# Mutating an antibody Fv against a MazG domain protein

The target is the NTP pyrophosphohydrolase MazG putative catalytic core domain-containing protein from unclassified Lentisphaerota.

Target sequence (residues named without a prefix): MKTTAKQTARETYETRQREIAAMLDFLKCELEAHAEKAKADGLHWGHVGDLAHIRENLKETLVFAMGGRDEEVAGKMIEDAVADAMTGTAKRN

Starting Fv (heavy chain H: and light chain L:, each numbered sequentially): VH: EVKLEESGGGLVQPGGSMKLSCVASGITFTEYAVSWVRQSPEKGLEWVAEIFPKALDLATHYAASVKGRFTISRDDSKSSVYLQMNNLRPEDTGIYYCTTIHVDKLYENYWGQGTSLTVSS VL: DIVLTQSPASLAVSLGQRATISCRASESLLNHHLTLLNWFQQRPGQPPKLLIYAASNLASGVPARFSGSGSGTDFSLNIHPMEEDDTAMYFCQQLKSSVQTFGGGTKLEIK

Co-folded model of the target and the binder:
């Protein structure tokens, strides 16, 4: 199907931005639901493994979004940022 | 160098109690789940209990054979895990290992050298 | 409890050849995207050491001559080429259930 009559490259780009924002909101909701279910079931390696998998996919996505950088450098920047955020949380506990 | 060191094993009569300890060094202990696994000639390797870090609500699980008799606990300030064993039976005899798995890096696993427990009259 | 059945109980393999050890689970070990099965090596007088996690991934520091495969209920550990230091007991472990279990073990020796 030809789309040139109805969408420009700019309009397509803006549509994708909105779709991705919606996906991020949906992921937050799904992670909250996952946490509630893990609490109800008693946390085990199945739940931990689910989050490890999602974390790795998010890291790969972030590396891609940080394009123009070496992948190892981007990966290290991500882990450093995550570690900094976790340090604040760990100190409160 | 990562090191896990178990202690507290020995000889005990049926119905008795014993507490095992495991001290970890060379790791960020709060990032690891810790299990006790026992080994005997009759049963091979048998998982006993597991405790997750505080960040995962210190969730615990037990093998059916020990549930209600054994209690796993951890003290992160001492990088230590404990196994309180009550109402011991001859089938609890074996070598008890403490072992760790990193909750994010599932490929990081360490084991101690084990401590021996004998339950006999 | 999920039962893990290992075969064979004992295996002798010539240096440089392939060793294959099987583990069968009484129910699927698949949890969404992750197959919750590990393989351990235990050399005489030593504690177990993790070789393979999540059915097919090499643990830290494990040589590439070890490999894991399988899905659902049927799994294999492969060692190729067989080396002298591989003489050991091998165990599979499931973490799918909150109650974990090990296979009965396979003794591997140089023929």
């Amino acid at each position: 199907m030809k789309t040139t009559a109805k969408q420009t490259a700019r309009e397509t780009y803006e549509t994708r931005q909105r779709e991705i924002a919606a996906m991020l909101d949906f992921l937050k909701c799904e992670l909250e639901a996952h946490a509630e279910k893990a609490k109800a079931d008693g946390l085990h390696w199945g739940h931990v493994g689910d989050l490890a998998h999602i974390r790795e996919n998010l890291k790969e996505t972030l590396v891609f979004a940080m394009g123009g950088r070496d992948e190892e450098v981007a990966g290290k920047m991500i882990e450093d940022a995550v570690a900094d955020a976790m340090t604040g949380t760990a100190k409160r506990n | 160098e990562v090191k896990l060191e178990e202690s507290g094993g020995g000889l005990v009569q049926p119905g008795g109690s014993m507490k095992l300890s495991c001290v970890a060094s060379g790791i960020t202990f709060t990032e690891y789940a810790v299990s006790w696994v026992r080994q005997s000639p009759e049963k091979g390797l048998e998982w006993v209990a597991e405790i997750f870090p505080k960040a995962l609500d210190l969730a615990t699980h037990y093998a059916a054979s020990v549930k209600g008799r054994f209690t796993i606990s951890r003290d992160d300030s001492k990088s230590s895990v404990y196994l309180q064993m009550n109402n011991l039976r001859p089938e609890d005899t074996g070598i008890y290992y403490c072992t760790t798995i990193h909750v994010d890096k599932l490929y990081e696993n360490y084991w101690g050298q084990g401590t021996s427990l004998t339950v006999s009259s | 409890d999920i039962v893990l059945t290992q075969s064979p109980a004992s295996l002798a393999v010539s240096l440089g050849q392939r060793a294959t050890i099987s583990c069968r689970a009484s129910e699927s070990l698949l949890n969404h995207h992750l197959t919750l099965l590990n393989w351990f090596q235990q050399r005489p007088g030593q504690p177990p050491k993790l070789l393979i996690y999540a059915a097919s991934n090499l643990a830290s520091g494990v040589p590439a001559r070890f490999s894991g495969s399988g899905s659902g209920t049927d799994f294999s550990l492969n060692i190729h080429p067989m080396e002298e230091d591989d003489t050991a007991m091998y165990f599979c472990q499931q973490l799918k259930s909150s109650v974990q279990t090990f296979g009965g073990g396979t003794k591997l020796e140089i023929k």

Every structure and outcome below is a computed prediction, and none has been confirmed by experiment.

## 1. Mutant H:L106W

H:Leu106 lies in CDR-H3. Its contacts are unknown because the starting design cannot be placed reliably on the target. Does H:L106W weaken or strengthen predicted binding?

Result: Neither; predicted binding is about steady, and the start remains the working design. The tryptophan lies against Trp45, Val48 and Gly49 on a target helix, but these contacts bring no clear gain.

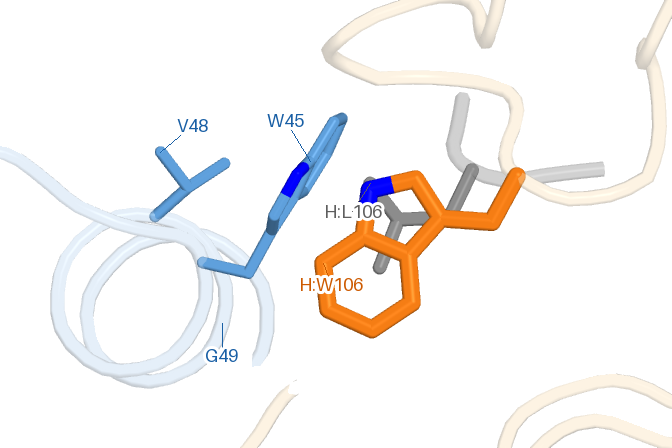
H:L106W beside target Trp45, Val48 and Gly49, with the old side chain gray, the new one orange and target residues blue. Throughout, dashed lines are the polar contacts of just the one model drawn; the text follows the consensus of the predictions, so the two can differ.

## 2. Mutant H:F52V/H:H102N/L:L95M

These mutations replace rings with smaller side chains in CDR-H2 and CDR-H3 and put a flexible methionine in CDR-L3. The old residues have no known partners. How does the mutant stack up against the working design on predicted binding?

Result: Behind it. Its placement is also uncertain, so contacts cannot explain the decline.

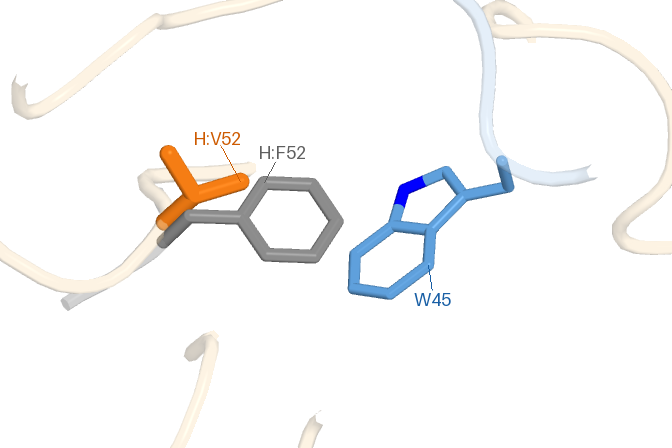
H:F52V near target Trp45, with the old binder overlaid on the new pose.

## 3. Mutant H:L56A/L:L34V

Leucines in CDR-H2 and CDR-L1, neither with established contacts, are shortened. How does this mutant compare with the working design in predicted affinity?

Result: It falls short. No dependable binding arrangement emerges, and although the loss of nonpolar surface may matter, neither mutation can be singled out.

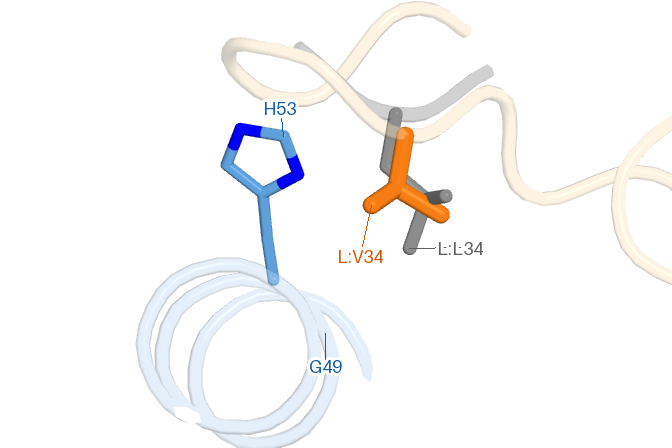
L:L34V near target Gly49 and His53.

## 4. Mutant H:L56F

H:Leu56 in CDR-H2, still without known partners, becomes a larger, aromatic residue. Is H:L56F an upgrade over the working design for predicted binding?

Result: Yes, a large upgrade, and this becomes the working design. The complex now has a well-defined arrangement, with H:Phe56 against Leu43 in a target loop and Val48 and Leu51 in the adjoining helix. The gain belongs to this mutation alone. The broad ring probably covers that hydrophobic patch more fully than leucine can.

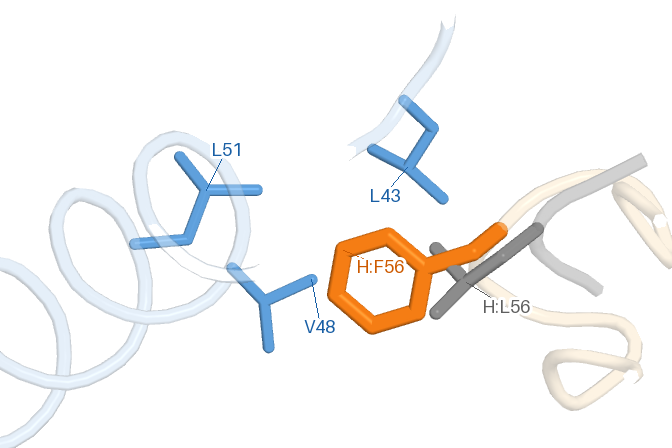
H:L56F with target Leu43, Val48 and Leu51.

## 5. Mutant H:F56Y/H:I101M/L:L36G

H:Phe56 covers Leu43, Val48 and Leu51, while H:Ile101 in CDR-H3 and L:Leu36 in CDR-L1 both touch Trp45. Is predicted binding worse or better with H:F56Y/H:I101M/L:L36G?

Result: Much worse. Tyrosine and methionine keep their predecessors' partners, but glycine makes no lasting contact. H:Glu50 loses its packing against Trp45, H:Phe52 leaves Leu43, and L:Asn31 loses its hydrogen bond to the Gly46 backbone. New contacts with His44 and Ala52 do not compensate. Uncovering Trp45 is a plausible cause, as is bringing a hydroxyl to a hydrophobic patch.

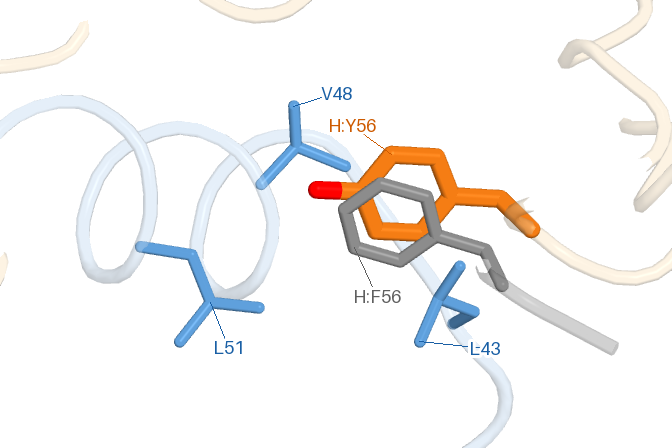
H:F56Y with target Leu43, Val48 and Leu51.

## 6. Mutant H:F56P/H:I101V/L:N31D

H:Phe56 sits on the hydrophobic patch and H:Ile101 on Trp45. L:Asn31 in CDR-L1 rests against Gly46 and hydrogen-bonds to its backbone and to Asp50. Is H:F56P/H:I101V/L:N31D expected to let the binder engage the target more strongly?

Result: No, far less strongly, and the binder can no longer be placed reliably. Proline removes the aromatic ring and constrains the loop, valine shortens a nonpolar side chain, and aspartate may repel Asp50. Any of these could contribute.

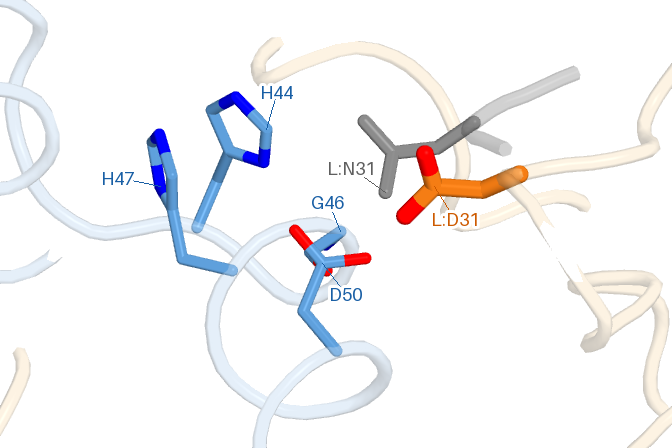
L:N31D with target His44, Gly46, His47 and Asp50.

## 7. Mutant H:A33G/L:N31H

H:Ala33 in CDR-H1 touches Trp45, and L:Asn31 hydrogen-bonds to Asp50 and the Gly46 backbone. Does H:A33G/L:N31H weaken or strengthen predicted binding?

Result: It strengthens predicted binding, and both mutations join the working design. L:His31 preserves the hydrogen bonds and lies against His44 as well as Gly46, while H:Gly33 only grazes Trp45. Elsewhere, framework residue H:His61 reaches Gly42, H:Val103 reaches Trp45, and L:Leu36 reaches Gly46. Histidine may help by adding surface without sacrificing polar contacts, and glycine may give Trp45 room to settle. Their effects are not separated.

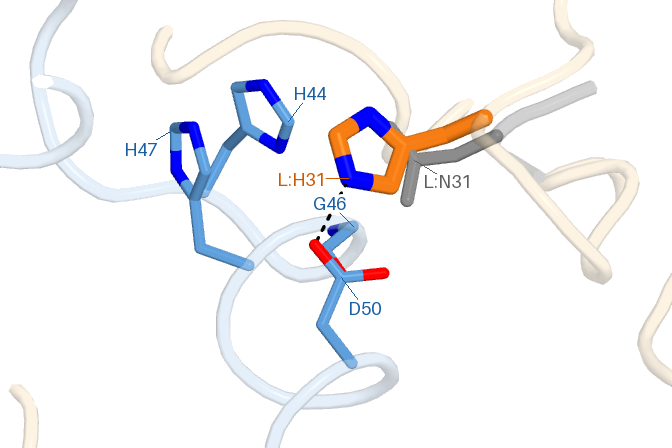
L:N31H with target His44, Gly46, His47 and Asp50.

## 8. Mutant H:F52Y/L:L36F

H:Phe52 in CDR-H2 contacts Leu43, His44, Trp45 and Val48, and L:Leu36 contacts Trp45 and Gly46. With both enlarged, how does the mutant stack up against the working design on predicted binding?

Result: Behind it. The tyrosine gains a hydrogen bond to Trp45 but leaves His44, and L:Phe36 keeps leucine's partners. H:Ala59 also parts from Leu43, and L:Leu34 from Gly49. The added bulk may shift neighbouring residues at a cost that the hydrogen bond does not repay.

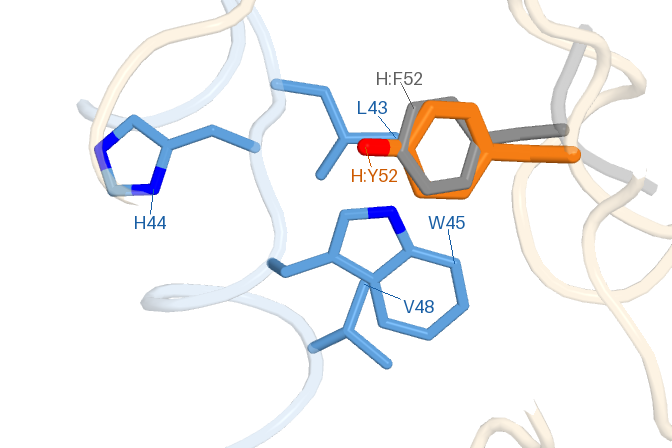
H:F52Y with target Leu43, His44, Trp45 and Val48.

## 9. Mutant H:I101M

The branched H:Ile101, which rests on Trp45, becomes an unbranched methionine. How does this mutant compare with the working design in predicted affinity?

Result: It matches closely, and isoleucine stays. Methionine also touches Trp45, suggesting that a similarly sized nonpolar side chain serves about as well. The decline in mutant 5 therefore more likely arose from its other mutations.

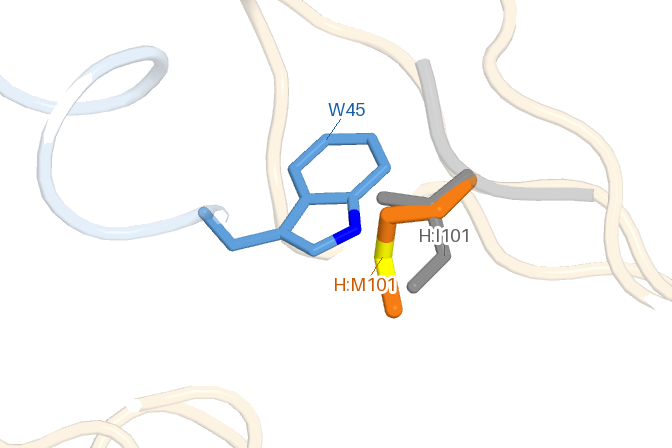
H:I101M with target Trp45.

## 10. Mutant H:I101L/H:L106F/L:K96R

H:Ile101 and H:Leu106 both touch Trp45, while L:Lys96 in CDR-L3 hydrogen-bonds through its own backbone to His44. Is H:I101L/H:L106F/L:K96R an upgrade for predicted binding?

Result: Yes, it is an upgrade, and all three mutations are carried forward. H:Leu101 stays on Trp45, and H:Phe106 spans Trp45, Val48 and Gly49. L:Arg96 keeps the backbone bond and adds both packing and further hydrogen bonding to His44. H:Asp104 gains contact with Ala52, while L:His33 leaves His53.

Wider coverage of the helix and of His44 may explain the gain. However, tryptophan at H:106 reached the same helix residues without benefit in the starting design, so a ring there is not necessarily enough.

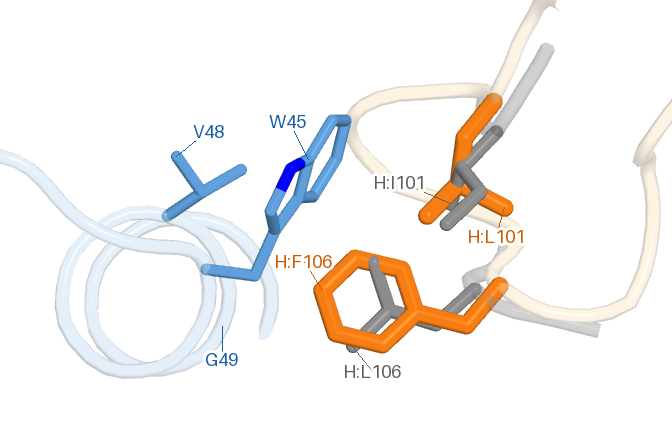
H:L106F and H:I101L with target Trp45, Val48 and Gly49.

## 11. Mutant H:D104T/L:L36D

H:Asp104 in CDR-H3 touches Ala52, and L:Leu36 lies against Trp45 and Gly46. Is predicted binding worse or better with H:D104T/L:L36D?

Result: Worse. Threonine keeps the Ala52 contact, but L:Asp36 trades leucine's packing for a hydrogen bond to the Gly46 backbone, and L:Ser98 leaves Gly42. A likely cost is placing a charge, which prefers water, where nonpolar surface had covered Trp45. The threonine may also contribute.

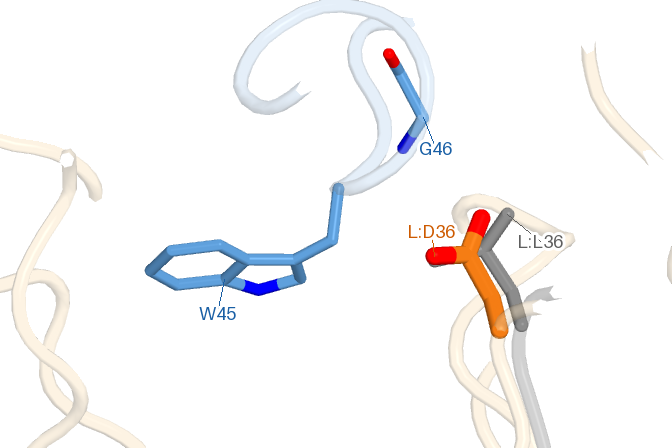
L:L36D with target Trp45 and Gly46.

## 12. Mutant H:F52W/L:L36Q/L:S97R

H:Phe52 now contacts Leu43, Trp45 and Val48, L:Leu36 contacts Trp45 and Gly46, and L:Ser97 in CDR-L3 just brushes His44. Is H:F52W/L:L36Q/L:S97R expected to let the binder engage the target more strongly?

Result: No, far less strongly. The tryptophan adds His44 to its partners, but glutamine loses Trp45 and arginine still only skims His44. H:Phe56 also leaves Leu51, and H:Asp104 leaves Ala52. The larger ring may push the heavy chain away from the helix while the polar glutamine leaves Trp45 less covered.

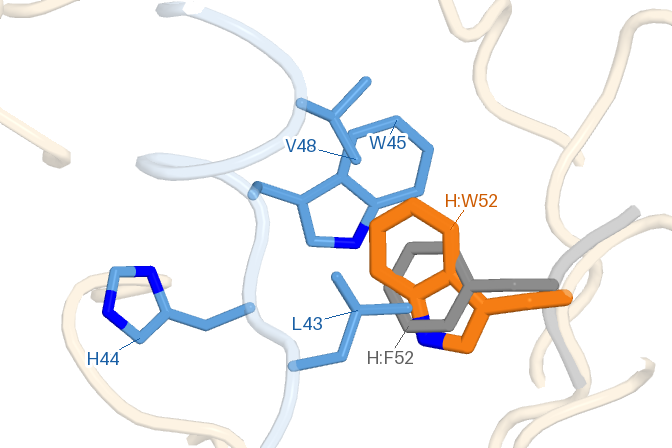
H:F52W with target Leu43, His44, Trp45 and Val48.

## 13. Mutant H:F52D/H:L101F

H:Phe52 lies against Leu43, Trp45 and Val48, and H:Leu101 against Trp45. Does H:F52D/H:L101F weaken or strengthen predicted binding?

Result: It greatly weakens predicted binding, leaving no trustworthy arrangement of the complex. A short, charged aspartate probably suits that nonpolar surface poorly, and the new ring at H:101 may add crowding.

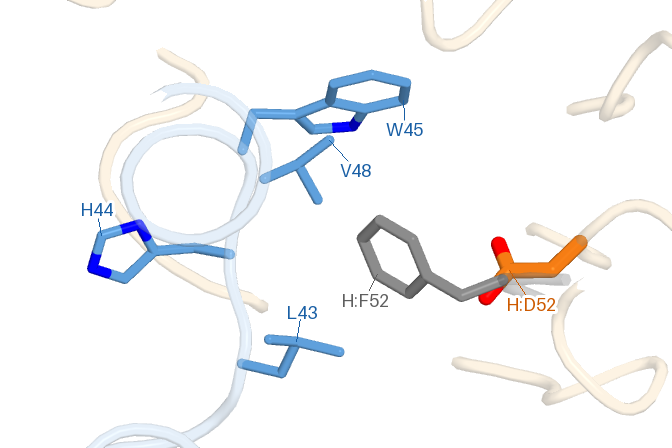
H:F52D with target Leu43, His44, Trp45 and Val48.

## 14. Mutant H:L101F/H:F106D

H:Leu101 touches Trp45, and H:Phe106 covers Trp45, Val48 and Gly49. How does H:L101F/H:F106D stack up against the working design on predicted binding?

Result: Behind it. H:Phe101 still meets Trp45, but H:Asp106 has no stable partner on the target, so lost helix coverage is a likely cause. Because H:L101F is compatible with a defined complex here, suspicion for the steeper decline in mutant 13 falls on H:F52D.

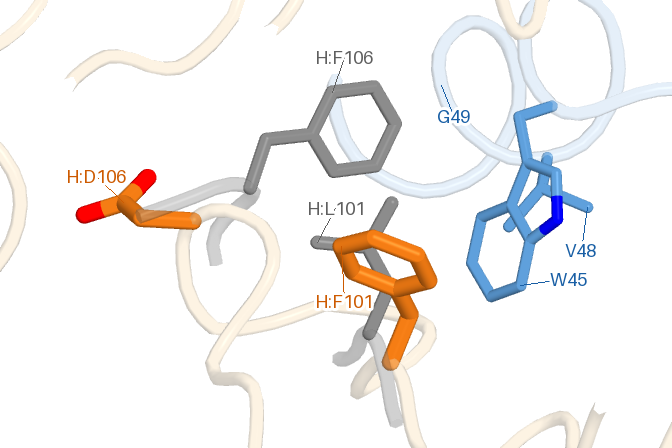
H:F106D and H:L101F with target Trp45, Val48 and Gly49.

## 15. Mutant H:L101R/H:V103T/H:F106Y

These CDR-H3 residues all touch Trp45. H:Val103 also meets Val48, and H:Phe106 meets Val48 and Gly49. With each made more polar, how does the mutant compare with the working design in predicted affinity?

Result: It falls short. Arginine and threonine retain the old contacts. Tyrosine stays on Gly49 and hydrogen-bonds to its backbone, but gives up Trp45 and Val48. L:His33 regains His53, while H:Asp104 loses Ala52. The hydrogen bond probably cannot offset reduced packing and more polar surroundings for Trp45.

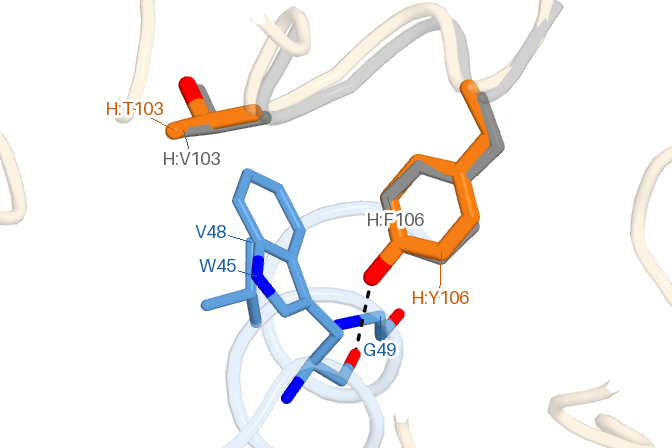
H:F106Y and H:V103T with target Trp45, Val48 and Gly49.

## 16. Mutant H:G33L/H:F52G/H:L101E

H:Gly33 grazes Trp45, H:Leu101 rests on it, and H:Phe52 contacts it along with Leu43 and Val48. Is H:G33L/H:F52G/H:L101E an upgrade for predicted binding?

Result: No, it is a large downgrade, and the binder's position becomes uncertain. No contacts are available to explain this, but adding bulk, removing a ring and introducing a charge could each disrupt the pocket around Trp45.

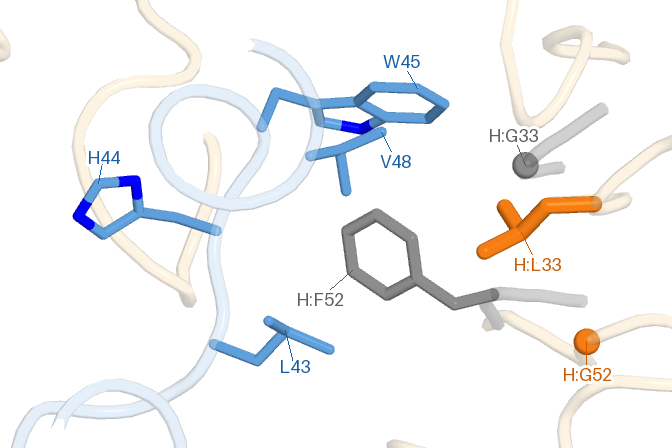
H:F52G and H:G33L with target Leu43, His44, Trp45 and Val48.

## The best design and what the predictions favor

The best design is mutant 10, which carries H:A33G/H:L56F/H:I101L/H:L106F/L:N31H/L:K96R relative to the start. Its predicted binding is far better than the starting design's, and its interface is modelled with confidence.

Final sequence: VH: EVKLEESGGGLVQPGGSMKLSCVASGITFTEYGVSWVRQSPEKGLEWVAEIFPKAFDLATHYAASVKGRFTISRDDSKSSVYLQMNNLRPEDTGIYYCTTLHVDKFYENYWGQGTSLTVSS VL: DIVLTQSPASLAVSLGQRATISCRASESLLHHHLTLLNWFQQRPGQPPKLLIYAASNLASGVPARFSGSGSGTDFSLNIHPMEEDDTAMYFCQQLRSSVQTFGGGTKLEIK

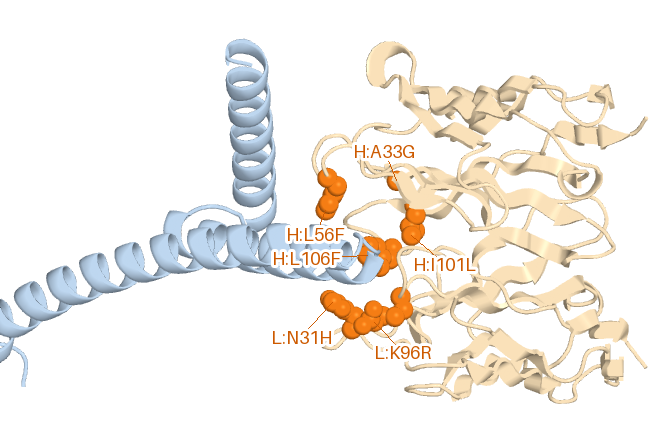
The whole final complex, with the target pale blue, the binder pale orange and side chains that differ from the start as orange spheres.

The predictions favor phenylalanine at H:56, covering target Leu43, Val48 and Leu51. This is the only gain traced to a single mutation, and the other preferences are inferred mostly from combined changes.

They also favor a close-fitting, mainly nonpolar pocket for target Trp45. H:Phe52, H:Val103 and H:Phe106 line it and reach Val48, alongside L:Leu36, L:Leu95 and a medium-sized hydrophobic residue at H:101. H:33 stays small, and H:Glu50 supplies a hydrogen bond to Trp45.

Around this core, they favor side chains that can hydrogen-bond: L:His31 to the Gly46 backbone and Asp50, L:His32 to Asp50, L:Arg96 to His44, and H:His61 to the Leu43 backbone.

The changes to avoid, on these predictions, are replacing H:Phe52, H:Phe56 or L:Leu36, adding charge or polarity to the nonpolar lining around Trp45, and placing an acid near Asp50. Mutants that gain a hydrogen bond while giving up hydrophobic packing on Leu43, Trp45 or Val48 are consistently predicted to bind less well.